The target was the DUF2605 domain-containing protein from Cyanophyceae: MNNSAFPDAEVLKNIFEPLLEDFEYWFGRSLVLLEEEELDFMTDIQKHDLITRVKDTLQAVQTVKMMYKLSGEQVGIEVQALMPWHNLMMECQSVGMRFRQSQAS

The starting antibody Fv, numbered sequentially along its heavy (H:) and light (L:) chains, was: VH: EVQLQQSGADLVKPGASVKLSCTASGFTIYGYNMHWVKQRPEQGLEWIGRIEPDDGDTKYDPKFQGKATITTDTSSNTAYLQLSSLTSEDTAVYYCASPSAGVPATLDYWGQGTSVTVSS VL: DIQMTQSPASLSASVGETVTITCRASGNIYFQFAWYQQKQGKSPQLLVYSVSRLVDGVPSRFSGSGSGTQYSLKINSLQPEDFGSYYCQHSHLNLTTFGGGTKLEIK

Predicted complex (target, then binder):
């Protein structure tokens, strides 16, 4: 979507800001899993790659959150810019589910 | 095997308190949020709250503020739900549930439920 | 706070029929939406997460969809094992809200 229309201030506060906080929280929790648990179903290379991407993405989330605050809570980003973050979060979810499954056997 | 094993059924009097337990096996609760959910007879699911075992941070649905207290003991791998000043409206099955780390607040593991009956 | 209005509250259908259960959110949500199935006498189980992603092992006759304030769970070719209750869920910062539920009974 390339529409640059500014969303309503209420939508930014009630939807966008909480969404940024959610991404920040979840990627933080994902790093705890990735850095502190044995993930026998991943090679060291796969694990390190995912950690790096999560760290980089968390930094991007924090940067957007800062820019939102610096704009006086008036500027968001396009939904298409959130797709990579969403996709990475689902990858982390898959790892979490596989970890739980590996503990069950 | 990953399991959440809950304490047995309780029959309690109005005005009393009850403390329910939920013990995890197959993983440590450190690093995983623990949630509690209420279901009255023939009713839907009501989220009560959750705790982060790492730092003890809790959040509750406003409806349960002052009614419910969620705690953990990581040495015993157990989460607790304490309900105070019990009334007949507290008669329900109570579930504990755990999301996977990195999963957006979805509850993939559920305990078997604990029945609490409040009667005079 | 986002509230979830789930409909219908109860539904009777025959084996082989297609049914749709809906949830309406009181405000826009994004991807933090799930569906749970609860069979009689059992704990709830996660069925669909992130709006449309099926948990491994869930039959492909289940599908989730939606965006904004409108979300649906569709069950194609209903089977006897599908009866029970269904709940939608939204969460934000680990604050969780369930819909009121739909009891699906086989006619």
């Amino acid at each position: 979507m390339n529409n640059s229309a500014f969303p309503d201030a209420e939508v930014l506060k009630n939807i966008f800001e909480p969404l940024l906080e959610d991404f920040e929280y979840w990627f933080g929790r994902s790093l705890v899993l990735l850095e502190e648990e044995e993930l026998d179903f991943m090679t060291d290379i796969q694990k390190h790659d995912l950690i790096t991407r999560v760290k980089d993405t968390l930094q991007a989330v924090q940067t957007v959150k800062m820019m939102y605050k610096l704009s006086g809570e008036q500027v968001g980003i396009e939904v298409q810019a959130l797709m990579p973050w969403h996709n990475l979060m689902m990858e982390c979810q898959s790892v979490g589910m596989r970890f739980r499954q590996s503990q069950a056997s | 095997e990953v399991q959440l094993q809950q304490s047995g059924a309780d029959l309690v009097k109005p005005g009393a308190s009850v403390k329910l337990s939920c013990t995890a096996s197959g993983f440590t609760i450190y690093g995983y949020n623990m949630h509690w959910v209420k279901q009255r007879p023939e009713q839907g699911l009501e989220w009560i709250g959750r705790i982060e075992p790492d730092d003890g941070d809790t959040k509750y649905d406003p409806k349960f503020q002052g009614k419910a207290t969620i705690t953990t003991d990581t040495s015993s791998n157990t989460a607790y739900l304490q309900l105070s000043s019990l009334t007949s409206e507290d008669t329900a099955v109570y579930y504990c549930a755990s999301p996977s780390a990195g999963v957006p607040a979805t509850l993939d593991y559920w305990g078997q439920g604990t029945s609490v009956t409040v009667s005079s | 706070d986002i509230q979830m209005t789930q409909s219908p509250a109860s539904l009777s259908a025959s084996v082989g029929e297609t049914v749709t259960i809906t949830c309406r959110a009181s405000g826009n949500i994004y991807f933090q939406f799930a569906w749970y199935q609860q069979k009689q006498g059992k704990s709830p189980q996660l069925l669909v997460y992130s709006v449309s992603r099926l948990v491994d092992g869930v039959p492909s006759r289940f599908s989730g969809s939606g965006s904004g304030t409108q979300y649906s769970l569709k069950i194609n070719s209903l089977q006897p094992e599908d009866f029970g209750s269904y709940y939608c869920q939204h969460s934000h910062l680990n604050l969780t809200t369930f819909g009121g539920g739909t009891k699906l009974e086989i006619k």

All structures and binding effects here are computed estimates that only experiments could confirm.

The first variant made the swap H:Asp54Gly in CDR-H2, where the aspartate formed a salt bridge with the target's Arg29. If the side chain was removed, the predicted verdict for binding was essentially no change. Glycine made no lasting contact, suggesting that the bridge added little. The starting design remained the running best.

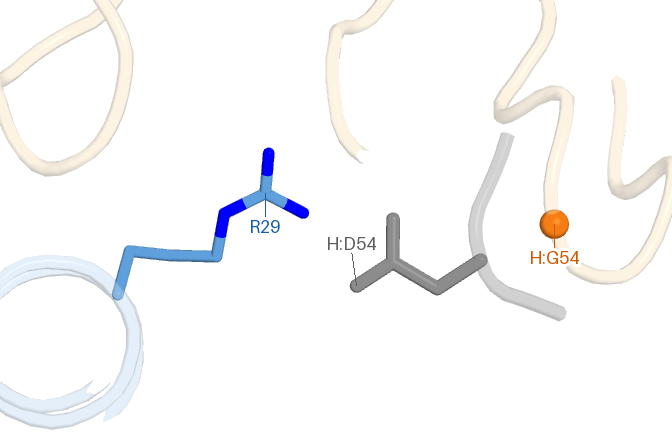
H:Asp54Gly near target Arg29, with the old side chain gray, the new one orange and target residues blue, as in all close-ups. In every panel, a dashed line is a polar contact in that particular model; the text follows the consensus of the predictions, so the two can differ.

Next came H:Pro104Glu, H:Tyr109Trp and L:His92Val. The proline had rested against target Trp26, Met89 and Gln93, the tyrosine against Arg100, and the histidine against Pro18 and Asp22, hydrogen-bonding to the latter. Due to these swaps, the modelled interaction was undermined. No reliable pose emerged, though a charge beside hydrophobic residues and a lost hydrogen bond were both plausible costs.

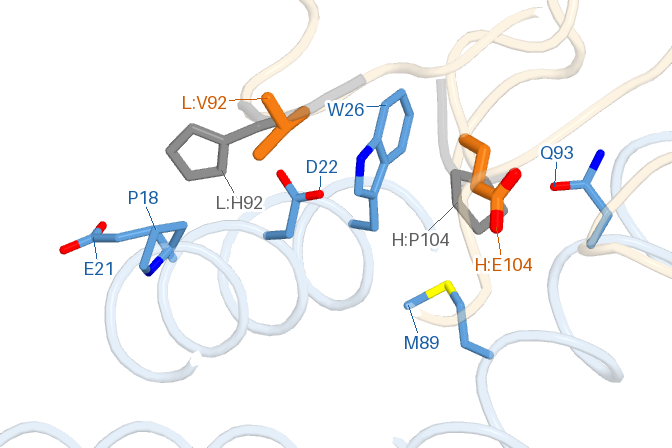
H:Pro104Glu and L:His92Val with target Pro18, Asp22, Trp26 and Met89.

H:Pro104Gly was combined with L:Tyr30Phe, L:Phe31Asp and L:Ser50Met. In CDR-L1, the tyrosine had touched target Leu19 and Val79, and the phenylalanine Leu19, Phe23 and His86; the serine lay against Met90. This binder was expected to hold the target less avidly than the running best. Its placement was uncertain, but aspartate probably suited that oily patch poorly, and glycine may have loosened CDR-H3.

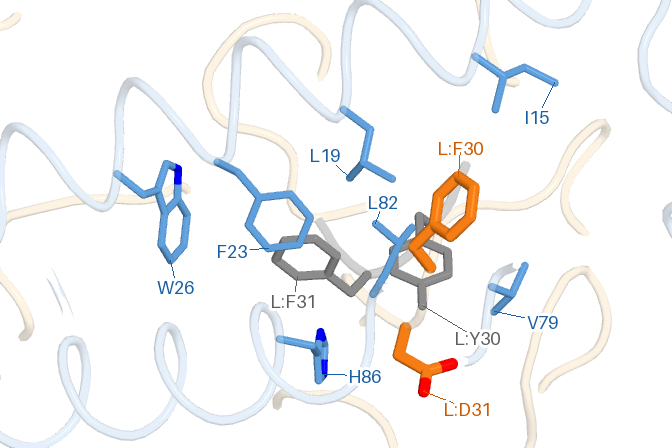
L:Tyr30Phe and L:Phe31Asp with target Leu19, Phe23, Val79 and His86.

H:Phe27Gln, L:Arg53Phe and L:His92Lys replaced residues touching target Arg100, Met90 and the Pro18/Asp22 pair, respectively. By the model's reckoning, this variant was about as good a binder as the running best, which stayed in place. The glutamine only grazed Gln103, the phenylalanine kept the Met90 contact, and the lysine stayed by Pro18 while hydrogen-bonding to the Asn14 backbone. That bond may have offset the one lost to Asp22.

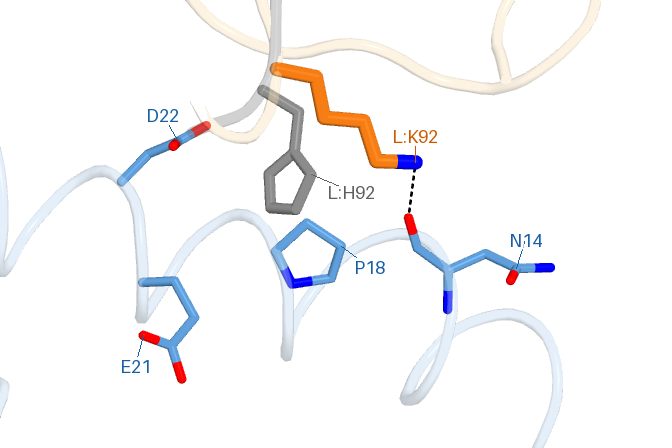
L:His92Lys with target Asn14, Pro18, Glu21 and Asp22.

H:Asp54Gly returned alongside H:Thr106Ile, where the threonine skimmed target Gln93, and L:Phe31Leu, facing Leu19, Phe23 and His86. In this variant, predicted recognition of the target was intact, and the running best stood. Isoleucine also just skimmed Gln93, while neither glycine nor leucine held a contact. The L:Phe31 ring seemed dispensable in this setting.

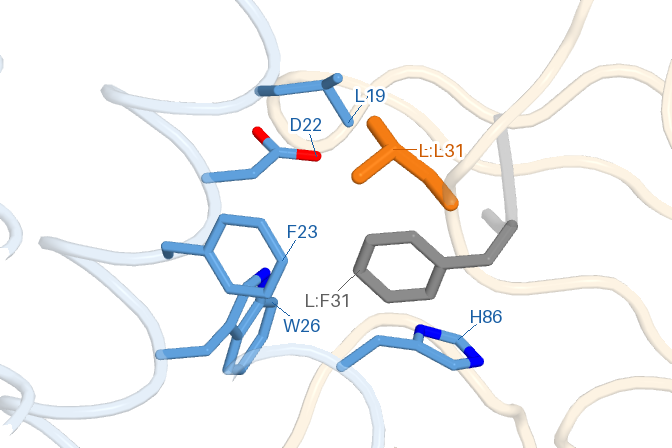
L:Phe31Leu with target Leu19, Phe23 and His86.

The next variant joined H:Ala101Ile, L:Tyr30Phe, L:Phe31Ala and L:Leu93Ile. The alanine had touched target Leu33, the CDR-L1 rings the patch around Leu19, and the leucine Glu21 and Asp22. If all four were introduced, the computed verdict was improvement, and this became the running best. H:Ile101 reached Arg29 as well as Leu33, and L:Phe30 extended its contacts to Leu82, Met83 and His86. L:Ala31 kept only His86, while L:Ile93 lay against Tyr25 and Trp26, retaining the backbone hydrogen bond to Asp22. Broader hydrophobic contact was the likely benefit, though no single swap could be credited.

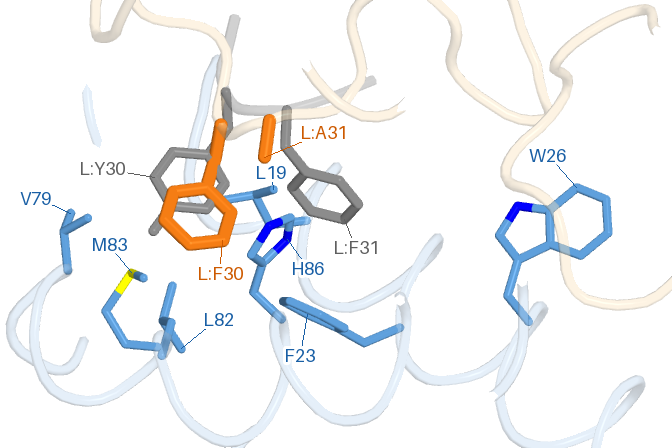
L:Tyr30Phe and L:Phe31Ala with target Leu19, Val79, Leu82, Met83 and His86.

L:Gly27Asp added a side chain at a CDR-L1 position that had no regular contact with the target. With this swap, the modelled interaction was undisturbed, and the glycine stayed. Aspartate met target Ile15, which offered its charge no partner, and L:His92 lost its hydrogen bond to Asp22, perhaps cancelling any gain.

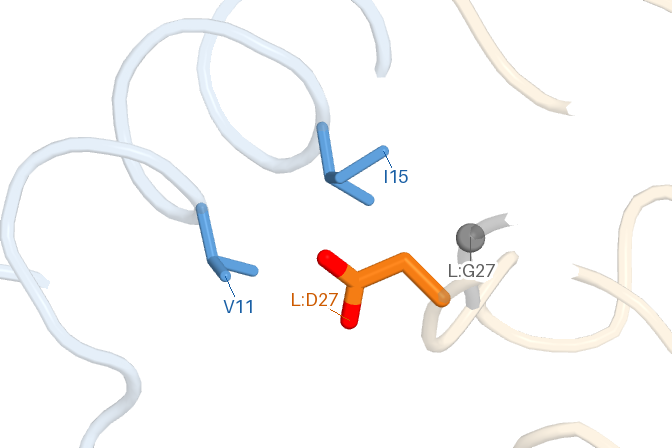
L:Gly27Asp with target Val11 and Ile15.

H:Gly31Asp, H:Tyr32Asn, H:Ile101Phe and H:Asp108Asn came together. The glycine backbone had hydrogen-bonded to target Arg29, the tyrosine had touched Arg100 and bonded to Gln103, the isoleucine had lain against Arg29 and Leu33, and the aspartate had formed a salt bridge with Arg100. The resulting binder was predicted to bind far less avidly than the running best. It could not be placed reliably, but removing both a ring and a countercharge from around Arg100 may have contributed.

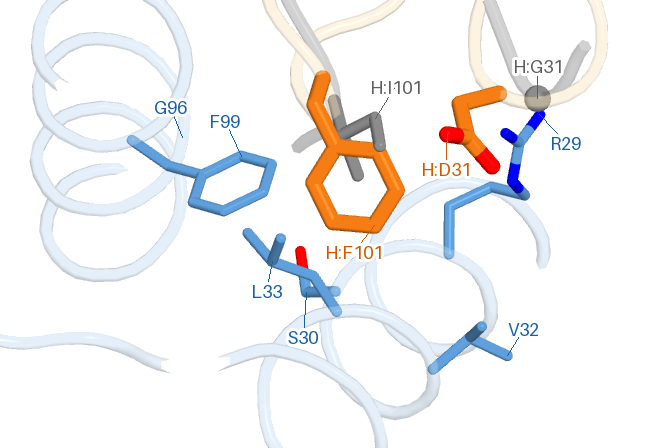
H:Ile101Phe and H:Gly31Asp, laid onto the earlier design's pose, with target Arg29, Val32, Leu33 and Phe99.

Then came H:Phe27Leu, H:Pro104Ser, L:Ser50Thr and L:Ile93Asp. The phenylalanine had brushed target Arg100 and Gln103, the proline had touched Trp26 and Met89, the serine Met90 and Gln93, and the isoleucine Asp22, Tyr25 and Trp26. By the model's reckoning, this variant was a weaker binder than the running best. The pose shifted, H:Ser104 traded its hydrophobic neighbours for Gln93, and L:Thr50 lacked the serine's hydrogen bond to Gln93. L:Asp93 sat close to target Asp22, making charge repulsion one likely cause.

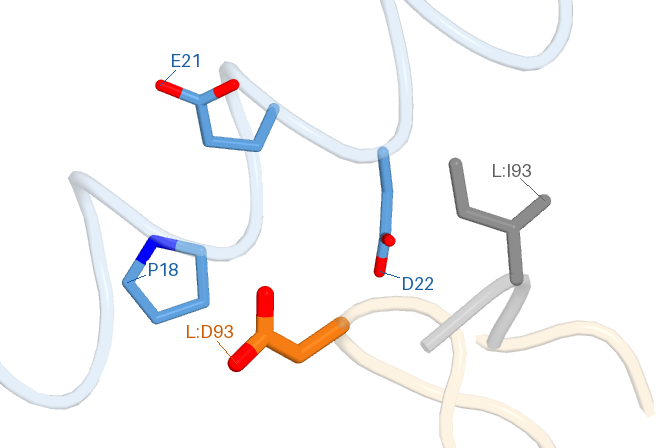
L:Ile93Asp, with the old binder laid onto the new pose, beside target Pro18, Glu21 and Asp22.

H:Ala105Ile enlarged a CDR-H3 residue that lightly touched target Trp26. In this variant, predicted recognition was poorer. Isoleucine made fuller contact with Trp26, but H:Tyr32 lost its hydrogen bond to Gln103, H:Ser98 its backbone bond to Arg100, and H:Ser100 its contact with Met97. The extra bulk probably displaced its neighbours, costing more than it gained.

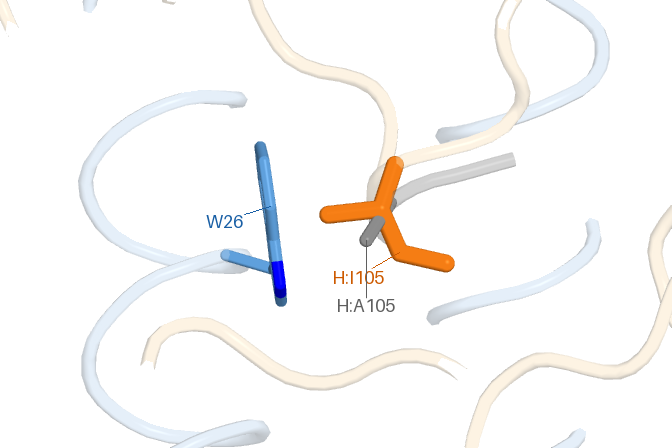
H:Ala105Ile with target Trp26.

H:Ser100Asp, L:Gly27Asp and L:Ala31Phe altered a serine against target Met97, a glycine without contacts and an alanine against His86. If these were introduced, the computed verdict was little change, so none was kept. H:Asp100 formed a salt bridge with Arg100, L:Asp27 met Ile15, and L:Phe31 reached Phe23, Leu82, Met83 and His86. However, the H:Asp108 bridge and the H:Ser98 backbone bond to Arg100 disappeared, so gains and losses may have balanced.

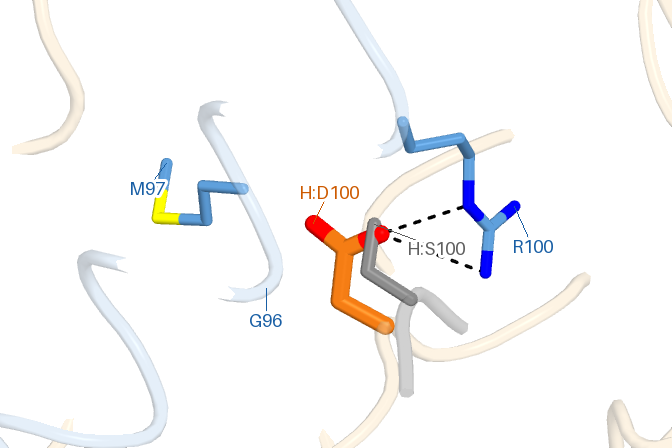
H:Ser100Asp with target Gly96, Met97 and Arg100.

L:Ala31Phe was tried again with H:Pro99Gln and H:Gly102Phe. The proline backbone had hydrogen-bonded to target Arg100, and the glycine had only brushed the surface around Trp26 and Gln93. Due to these swaps, the modelled interaction was reinforced, giving a new running best. H:Phe102 spread across Arg29, Val32, Leu33, Glu37 and Phe99, the restored L:Phe31 met Asp22, Phe23, Trp26, Met89 and Gln93, and H:Gln99 grazed Trp26. Covering a largely hydrophobic patch with the new CDR-H3 ring was a plausible reason, although that swap was never tested alone.

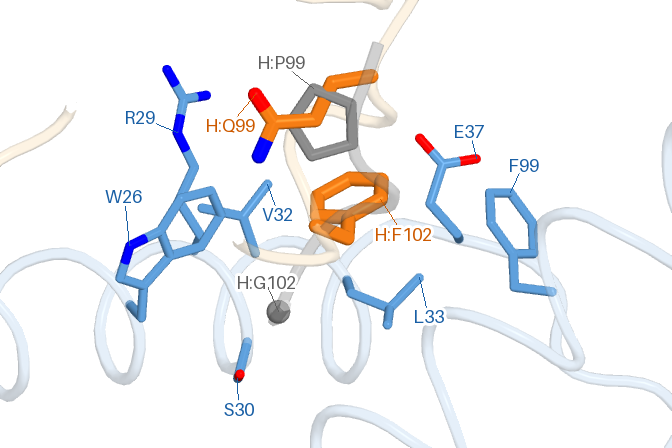
H:Gly102Phe and H:Pro99Gln with target Trp26, Arg29, Val32, Leu33 and Phe99.

H:Pro104Gln alone replaced the proline, which now rested against target Trp26 and Gln93. This binder was expected to bind about as avidly as the running best, which kept its proline. Glutamine preserved the Trp26 contact and made a backbone hydrogen bond to Gln93. The position thus seemed to accept an uncharged side chain long enough to reach Trp26.

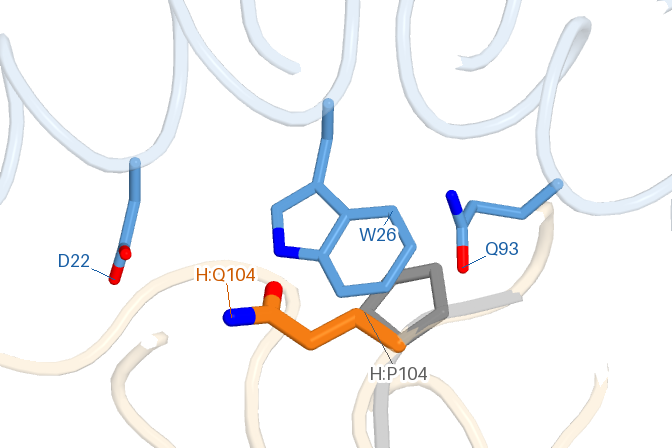
H:Pro104Gln with target Asp22, Trp26 and Gln93.

L:Ile93Val shortened a CDR-L3 residue whose backbone hydrogen-bonded to target Asp22. By the model's reckoning, the variant was as good a binder as the running best, and isoleucine stayed. Valine lost that bond but touched Pro18, suggesting that another compact, branched side chain could serve here.

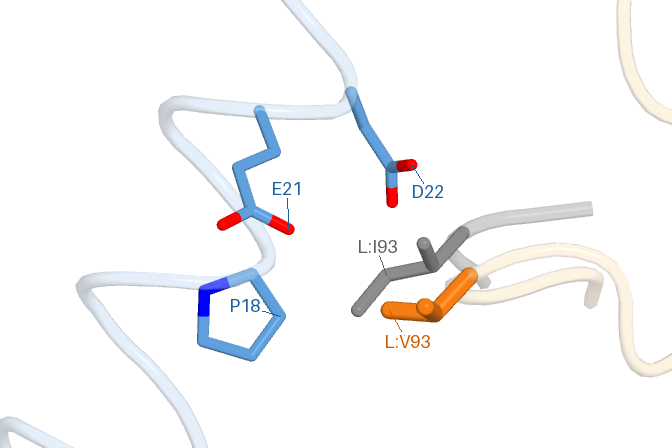
L:Ile93Val with target Pro18, Glu21 and Asp22.

H:Ser100Asp was then made by itself, at a point when the serine only brushed target Trp26. In this variant, predicted recognition was far better, and it became the running best. Aspartate lay against Arg100 and formed a salt bridge with it. H:Gly31 gained a backbone hydrogen bond to that arginine as H:Tyr32 and H:Ser98 lost their bonds to it, and H:Asn33 bonded to Tyr25. Charge pairing probably drove the gain. Since the same bridge had brought no net benefit earlier, its value apparently depended on the remodelled CDR-H3 or on the accompanying swaps.

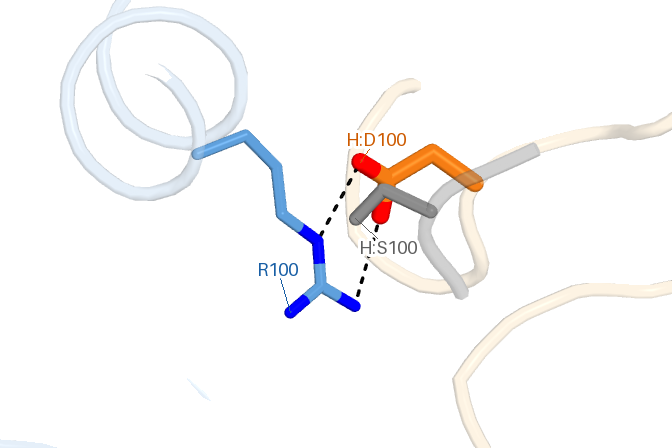
H:Ser100Asp with target Arg100.

H:Asn33Gln, H:Asp100Trp, H:Val103Ser and L:Arg53Lys followed. The asparagine had bonded to target Tyr25, the aspartate had paired with Arg100, the valine had covered Gly96 and Met97, and the arginine had hydrogen-bonded to Ser94 and the Met90 backbone. If all were introduced, the predicted verdict was severe impairment. Glutamine kept the Tyr25 bond, but serine and lysine made only glancing contacts. Tryptophan touched Gly96, Phe99 and Arg100 without supplying a charge. Losing that salt bridge probably mattered, even though H:Asp108 formed one instead.

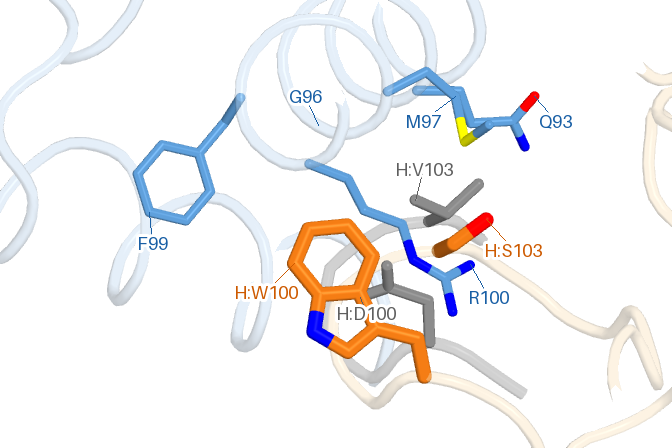
H:Asp100Trp and H:Val103Ser with target Gly96, Met97, Phe99 and Arg100.

H:Asp54Glu, H:Val103Arg and L:Ile29Ser changed residues that met target Arg29, the Gly96/Met97 pair and Ile15, respectively. Due to these swaps, the computed interaction was undermined. Glutamate preserved the salt bridge, arginine moved from Gly96 toward Gln93 while still touching Met97, and serine let go of Ile15. Replacing hydrophobic side chains with polar ones seemed the likelier cost.

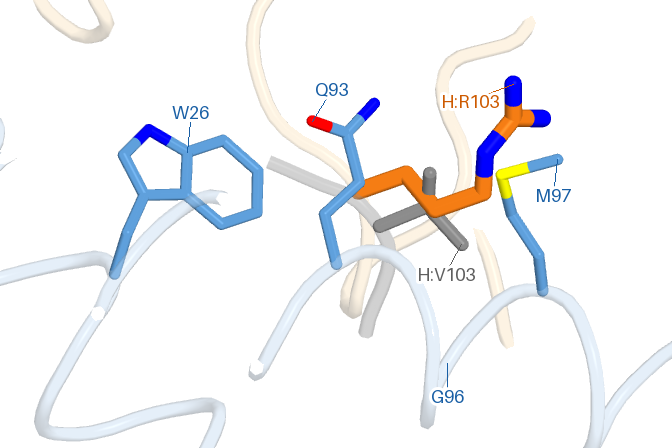
H:Val103Arg with target Trp26, Gln93, Gly96 and Met97.

L:Ile93Met replaced an isoleucine that lay against target Tyr25 and bonded through its backbone to Asp22. This binder was predicted to bind far less avidly than the running best. Methionine kept the bond but turned toward Pro18 and Glu21, while H:Asn33 and H:Glu52 lost contacts with Tyr25 and H:Gly31 lost its bond to Arg100. Valine had also touched Pro18 without penalty, so the longer, flexible chain may have done its damage by unsettling the heavy chain's contacts.

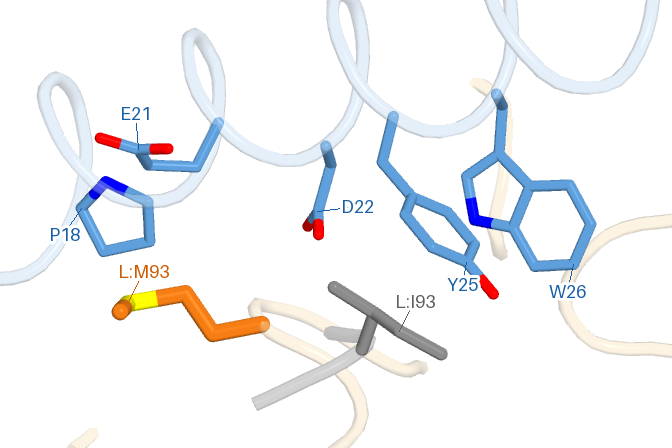
L:Ile93Met with target Pro18, Glu21, Asp22, Tyr25 and Trp26.

The best design overall carried H:Pro99Gln, H:Ser100Asp, H:Ala101Ile, H:Gly102Phe, L:Tyr30Phe and L:Leu93Ile, and was predicted to bind far better than the start: VH: EVQLQQSGADLVKPGASVKLSCTASGFTIYGYNMHWVKQRPEQGLEWIGRIEPDDGDTKYDPKFQGKATITTDTSSNTAYLQLSSLTSEDTAVYYCASQDIFVPATLDYWGQGTSVTVSS VL: DIQMTQSPASLSASVGETVTITCRASGNIFFQFAWYQQKQGKSPQLLVYSVSRLVDGVPSRFSGSGSGTQYSLKINSLQPEDFGSYYCQHSHINLTTFGGGTKLEIK

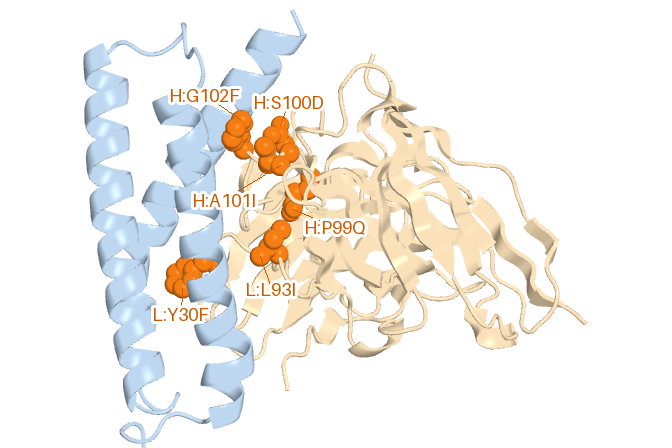
The final complex, with the target pale blue, the binder pale orange and side chains that differ from the start as orange spheres.

For this target, the predictions favored a CDR-H3 that combined charge pairing with hydrophobic cover. The clearest single gain was aspartate at H:100, facing target Arg100. The best designs also placed isoleucine at H:101 against Arg29, phenylalanine at H:102 over Val32, Leu33 and Phe99, and valine at H:103 over Gly96 and Met97. Proline or glutamine suited H:104 beside Trp26, and a small residue suited H:105.

On the light chain, the predictions favored phenylalanine at L:30 against Leu19, Val79, Leu82 and Met83, a nonpolar residue at L:31, and isoleucine or valine at L:93. Polar residues completed the modelled interface, with L:Gln32 and L:His92 bonding to Asp22, and H:Asn33 and H:Glu52 to Tyr25. The swaps most clearly disfavored were isoleucine at H:105 and methionine at L:93. Combined swaps also argued, less directly, against acids at L:31, L:93 or H:104, polar replacements at H:103 or L:29, and removing the negative charge facing Arg100.